# Fitting a nanobody to the helical face of VapC

The site on the bacterial ribonuclease VapC posed a problem of mixed chemistry. Its helices displayed aromatic and aliphatic side chains among amides and charged groups, so a binder had to cover greasy surface while replacing the hydrogen bonds that polar neighbours would otherwise make with water.

Target sequence: MNVVDSSAWLEYFANDSNASFLARAIERTEKLLVPSLVVYEVFKRVLQQRDEGHALQAVAVMQQGTVVDLDARLALLAARISLERKLPMADSVFLATARVYGATVWTQDADFKDLPGVQFRRHTP

Starting nanobody, 115 residues: QLQLVESGGGLVQAGGSMRLSCAASRNVRFLIVGWHRQAPGKQRELVAKIEVGGTDYADSVKGRFTISRDNTKNTVYLQMNSLKVEDTAVYYCAAGNAFSKYEYWGQGTQVTVSS

All structures here were computer models, and all effects on binding were predicted from them rather than measured. Numbering runs sequentially along each chain and follows no antibody scheme. Every mutation was in the nanobody, whose binding loops are CDR1, CDR2 and CDR3. Each mutant was made from, and compared with, the best design so far, called the reference.

## The loops around target F13, N15 and Q57

The first mutant combined E51V in CDR2 with Y104F in CDR3. E51 had only grazed target Q57, while Y104 had hydrogen-bonded to target N15. The pair impaired predicted binding, and the starting design remained the reference. The mutant could not be placed reliably on the target, but phenylalanine lacks the tyrosine hydroxyl, so a lost hydrogen bond was one plausible cost.

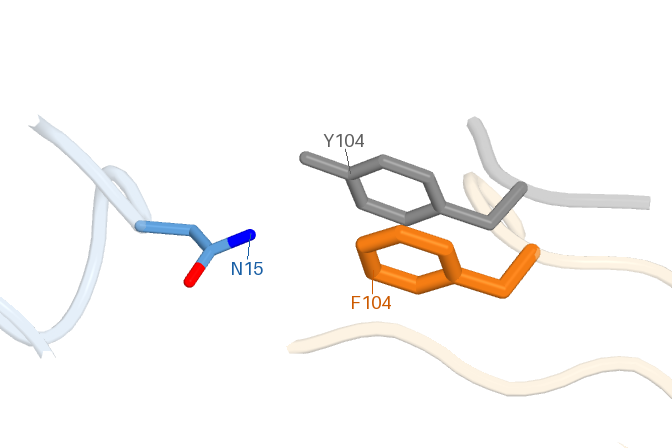
Y104F beside target N15, with the old side chain gray, the new one orange and target residues blue, as in all close-ups. Here and below, any dashes link polar atoms that lie close in one sampled model; a bond that most other predictions lack is treated as absent in the text.

Next came R29G, A98V and S100N. In CDR1, R29 had hydrogen-bonded to target T29 and the backbone of target E27. In CDR3, A98 had rested on target F13 and A58, and S100 had brushed target R50 and H54. Predicted affinity was compromised. No dependable pose emerged, though lost arginine bonds or crowding by the branched valine could have contributed.

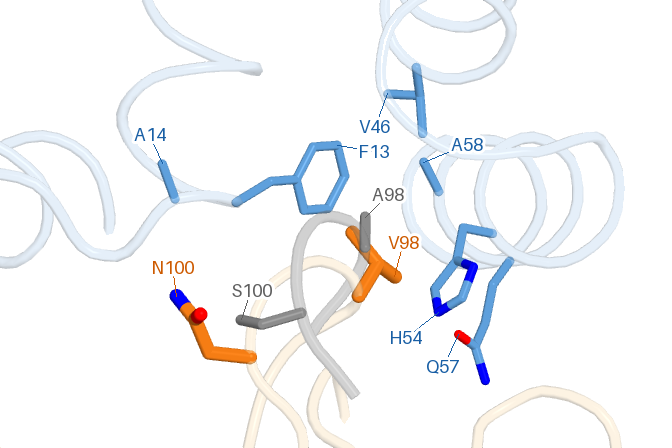
A98V and S100N among target F13, A14, V46, H54, Q57 and A58.

I32L reshaped a CDR1 side chain lying against target Q57, and Y104N shortened a hydrogen-bond partner of target N15. This binder was predicted to underperform the reference, and its placement was uncertain. Both replacements of Y104 had now accompanied losses, suggesting that the tyrosine mattered, although neither was tested alone.

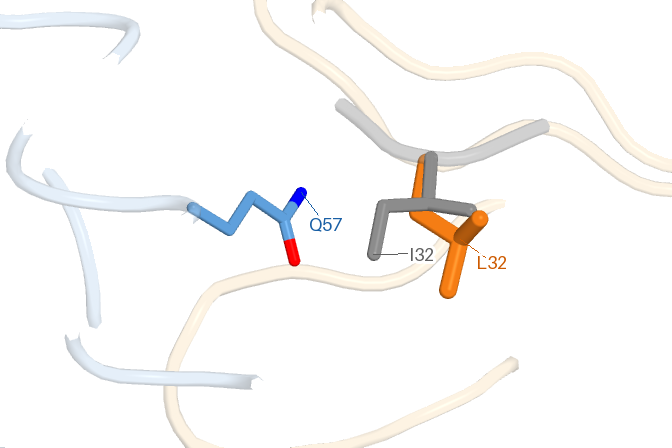
I32L next to target Q57.

N97L and K101E both altered CDR3. N97 had touched target F13 and hydrogen-bonded to its backbone, while K101 had leaned on target H54. The effect on predicted binding was positive, and this mutant became the reference, carrying both mutations forward.

L97 gave up the hydrogen bond but lay against target Y12, F13 and N15, and E101 both touched and hydrogen-bonded to target H54. Leucine probably suited the aromatic patch, and a carboxylate can accept a hydrogen bond from histidine, but their contributions could not be separated.

The other loops adjusted too. Binder R26 exchanged its bond to target N15 for a salt bridge with target E27, and the backbones of binder R29 and V52 gained bonds to target Q64 and Q57, respectively. Binder R29 released the backbone of target E27, and binder F30 lost contact with target Y12.

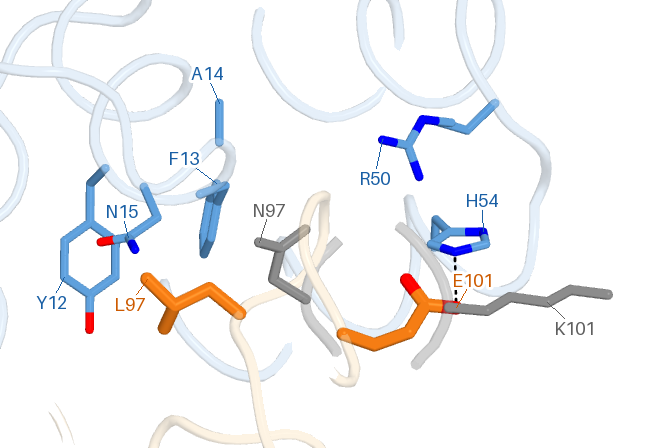
N97L and K101E with target Y12, F13, A14, N15, R50 and H54.

## The pocket between target F13 and V46

F99Y, E101K and E103Y came together in CDR3. F99 had occupied a pocket formed by target L10, F13, A14, V46 and R50, with its backbone hydrogen-bonded to target F13 and R50. E101 had bonded to target H54, and E103 to target N15. The combination severely impaired predicted binding. Without a trustworthy pose, I could not distinguish the cost of reversing a charge from that of adding two tyrosines.

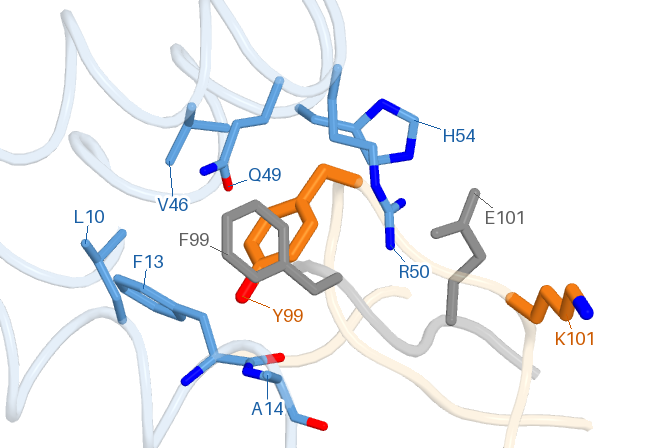
F99Y and E101K laid onto the earlier pose, near target F13, V46, Q49, R50 and H54.

The next mutant made only F99Y and E103Y, changing the pocket residue and the partner of target N15 while keeping binder E101. Predicted affinity was again badly compromised, with no reliable pose. The lysine was therefore not needed for a large loss. Burying a hydroxyl without a partner is costly, but there were no dependable contacts to show whether that had happened.

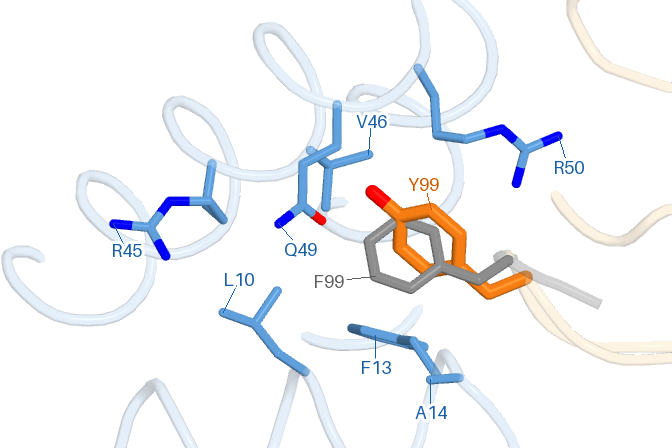
F99Y among target L10, F13, A14, R45, V46, Q49 and R50.

## The polar rim and its neighbours

R26H and R29N replaced both CDR1 arginines. R26 had formed the salt bridge with target E27, and R29 had bonded to target T29 and, through its backbone, target Q64. This binder was predicted to fall far short of the reference. Its pose was unresolved, but shorter, largely neutral side chains would plausibly sacrifice both reach and charge pairing.

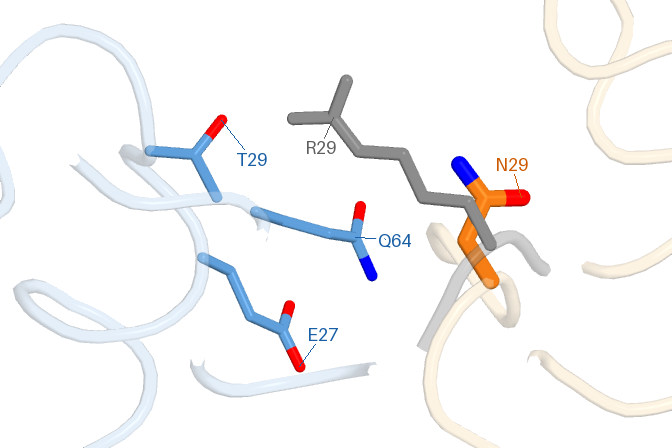
R29N laid onto the earlier pose, beside target E27, T29 and Q64.

V52N, F99Y and E103D spanned two loops. V52 had sat against target Q57 and A60, F99 had filled the pocket, and E103 had bonded to target N15. The computed effect on binding was strongly negative. No convincing complex was modelled, so a lost nonpolar contact at position 52 and an acid too short at 103 remained conjectures.

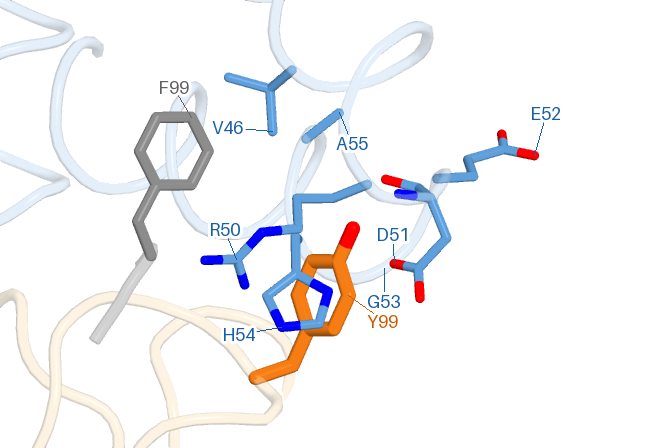
F99Y laid onto the earlier pose, near target V46, R50, D51 and H54.

F30K replaced a CDR1 ring resting on target E27, T29 and Q64, while E101H replaced the acid bonded to target H54. Together they sharply weakened predicted binding and left the pose in doubt. Although target E27 offered a nearby negative charge, a flexible lysine may have been a poor substitute for a broad, flat ring.

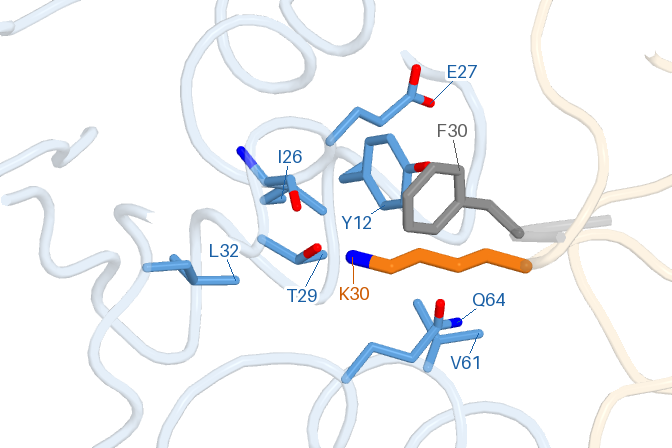
F30K laid onto the earlier pose, among target Y12, I26, E27, T29, V61 and Q64.

R26V removed the arginine paired with target E27, and V52E put an acid where valine had met target Q57 and A60. Expected affinity dropped steeply. The geometry was uncertain, but valine cannot form a salt bridge, and a carboxylate beside alanine would probably shed water for little return.

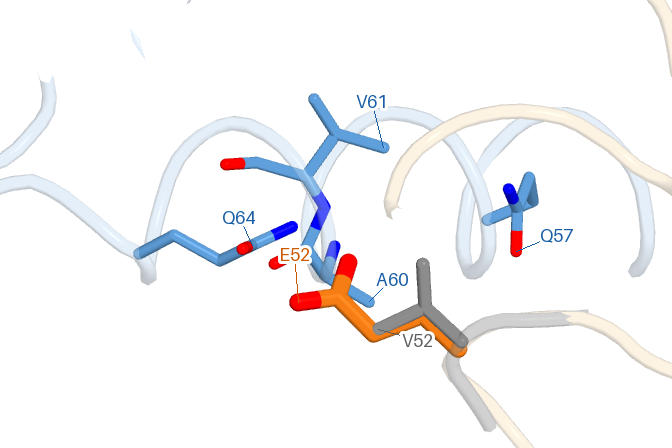
V52E laid onto the earlier pose, facing target Q57, A60, V61 and Q64.

## The aromatic patch and the helix carrying target Q57

L97N restored the original asparagine where leucine had covered target Y12, F13 and N15. It came with F99Y in the pocket and E103Y at the bond to target N15. This binder was predicted to trail the reference by a wide margin and had no credible pose. Since the tyrosine pair had already fared badly, the result said little about L97N itself.

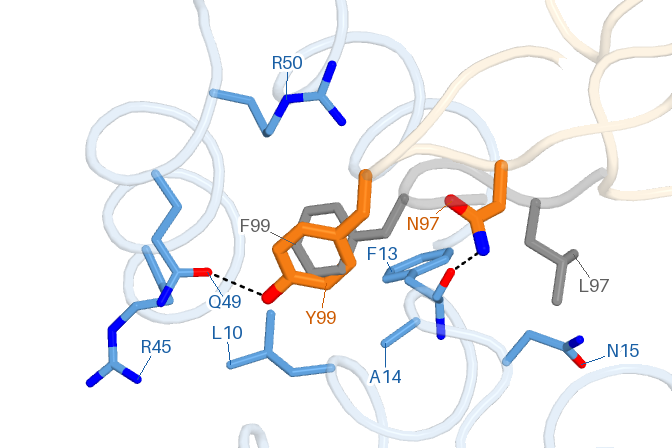
F99Y and L97N with target L10, F13, A14, N15, Q49 and R50.

F30N and E101P changed the ring against target E27, T29 and Q64 and the acid against target H54. Their predicted effect on binding was heavily negative. No firm contacts explained it, although asparagine offers much less packing surface, and proline both removes the carboxylate and restricts the backbone.

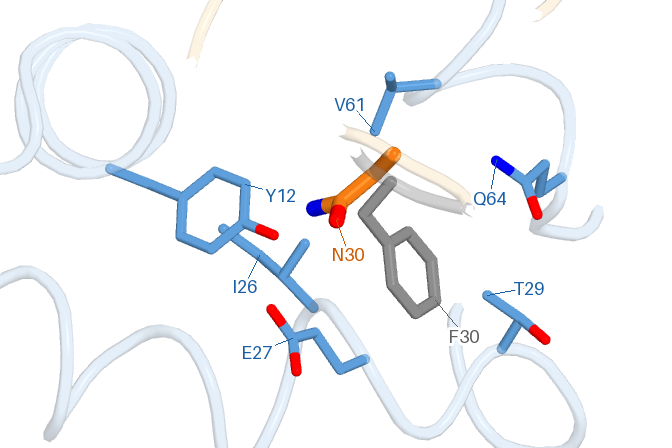
F30N laid onto the earlier pose, near target Y12, I26, E27, T29, V61 and Q64.

F30N was then paired with L97N, placing amides where nonpolar side chains had met the rim around target T29 and the rings of target Y12 and F13. The pair greatly impaired modelled binding. Reduced hydrophobic burial was a reasonable guess, though no secure pose supported it.

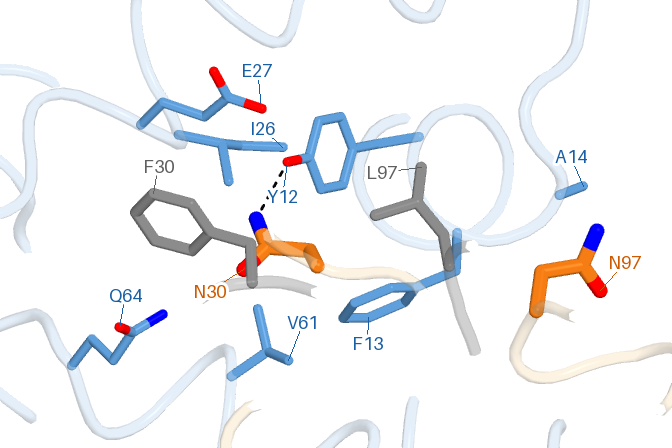
F30N and L97N with target Y12, F13, I26, E27, V61 and Q64.

I32H, S100W and E101Q followed. I32 had contacted target Q57, S100 had skimmed target F13, A14 and N15, and E101 had bonded to target H54. Predicted affinity was severely compromised, and the binder could not be positioned with confidence. A lightly touching serine need not have room for tryptophan, but either companion mutation might also have been responsible.

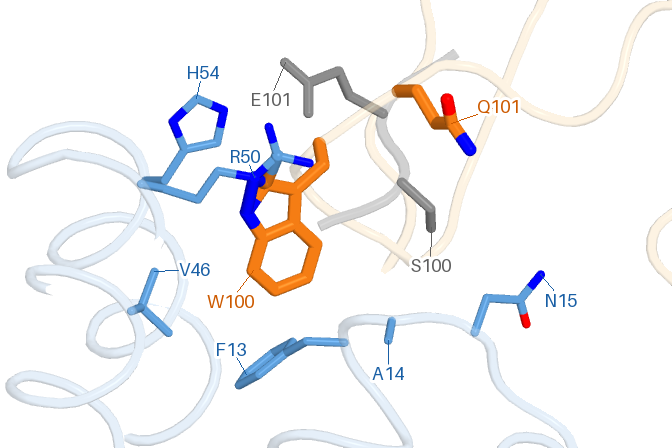
S100W and E101Q among target F13, A14, N15, V46, R50 and H54.

R29G and L31V altered CDR1, where R29 had bonded to target T29 and Q64 and L31 had scarcely reached target Q57. This binder was computed to perform far below the reference, with no settled pose. Every mutant lacking R29 had lost ground, consistent with a useful long hydrogen-bond donor, although each carried other changes.

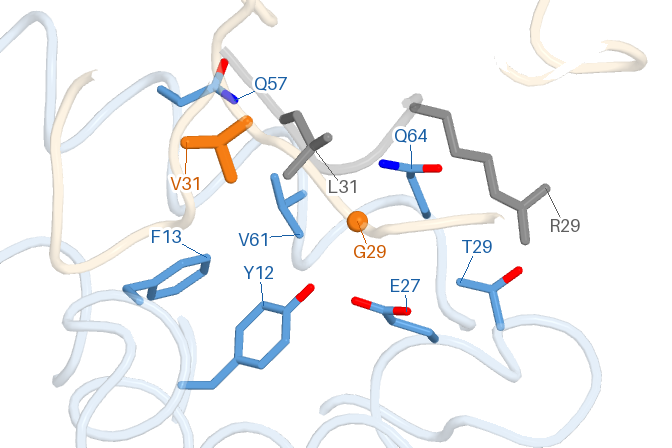
R29G and L31V laid onto the earlier pose, near target E27, T29, Q57 and Q64.

A98Y enlarged a small residue lying on target F13, and F99I exchanged the pocket's aromatic occupant for a branched aliphatic one. The effect on predicted binding was markedly negative. Lacking a reliable model, I could only suspect crowding at position 98 or poorer pocket filling at 99.

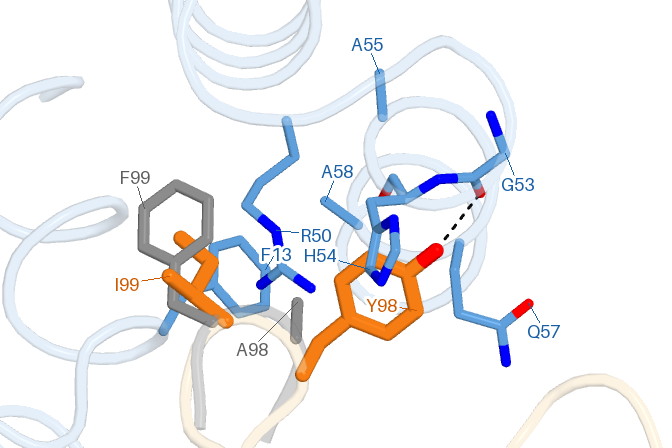
F99I and A98Y near target F13, R50, H54, Q57 and A58.

G53L in CDR2 was combined with F99Y and E103Y. Binder G53 had made only glancing contact with target Q57, F99 had sat in the pocket, and E103 had bonded to target N15. This binder was predicted to outbind the reference by a large margin, and it became the new reference with all three mutations.

L53 lay against target L56 and A60. Y99 kept the pocket contacts and backbone bonds, adding packing and a hydrogen bond with target Q49. Y103 rested on target A14 and N15 and bonded to the backbone of target F13 and A14. Binder Y104 gained packing against target N15 as binder L97 lost it, and binder E101 retained only its hydrogen bond to target H54.

The same tyrosines had fared very badly on the same reference without G53L, so the leucine made the difference in this setting. It may have anchored CDR2 in a pose that let both hydroxyls find partners. Whether it would have helped alone was not tested.

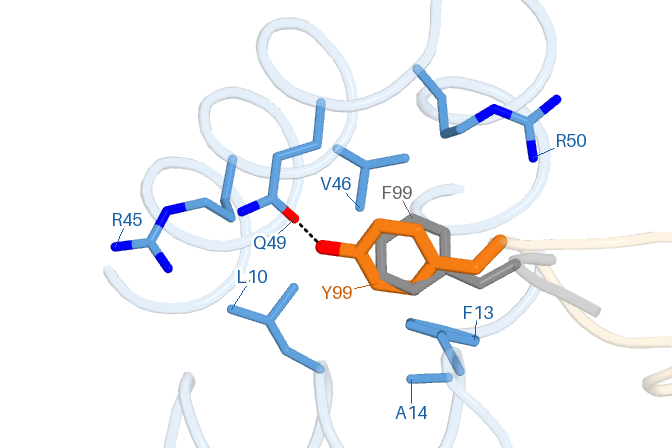
F99Y surrounded by target L10, F13, A14, R45, V46, Q49 and R50.

## The whole interface

That mutant was the best design overall, carrying G53L, N97L, F99Y, K101E and E103Y. Its predicted binding was far better than that of the starting nanobody, although confidence in the modelled interface was only moderate.

Final sequence: QLQLVESGGGLVQAGGSMRLSCAASRNVRFLIVGWHRQAPGKQRELVAKIEVLGTDYADSVKGRFTISRDNTKNTVYLQMNSLKVEDTAVYYCAAGLAYSEYYYWGQGTQVTVSS

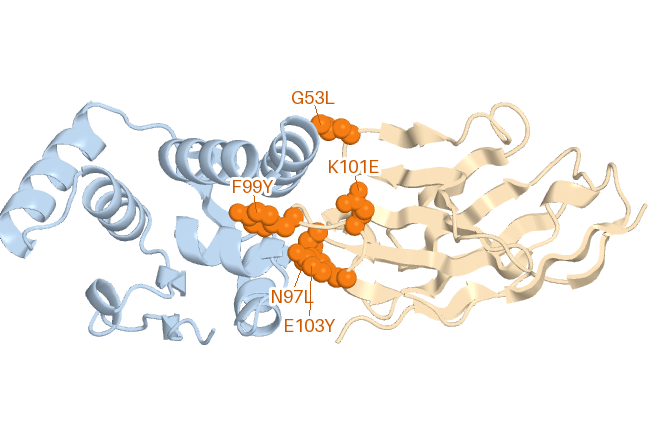
The final complex, with the target pale blue, the binder pale orange and side chains that differ from the start as orange spheres.

The predictions favored a CDR3 built around target F13. That meant leucine at binder position 97 against the aromatic patch, a small residue at 98, and an aromatic ring at 99 in the pocket. Around this core, they favored glutamate at 101 for target H54 and tyrosines at 103 and 104 near target N15.

On the helix carrying target L56, Q57 and A60, the preferred binder side chains were aliphatic: I32, V52 and L53. At the rim formed by target E27, T29 and Q64, the best model kept binder R26 and R29 for charge pairing and hydrogen bonds, with binder F30 supplying a flat packing surface.

The predictions disfavored mutants that removed those arginines, made binder positions 30 or 52 polar, enlarged 98 or 100, or replaced E101 or Y104, though these warnings all came from combined mutations. Above all, they favored the tyrosine pair at 99 and 103 only alongside leucine at 53, so those three residues are best kept together.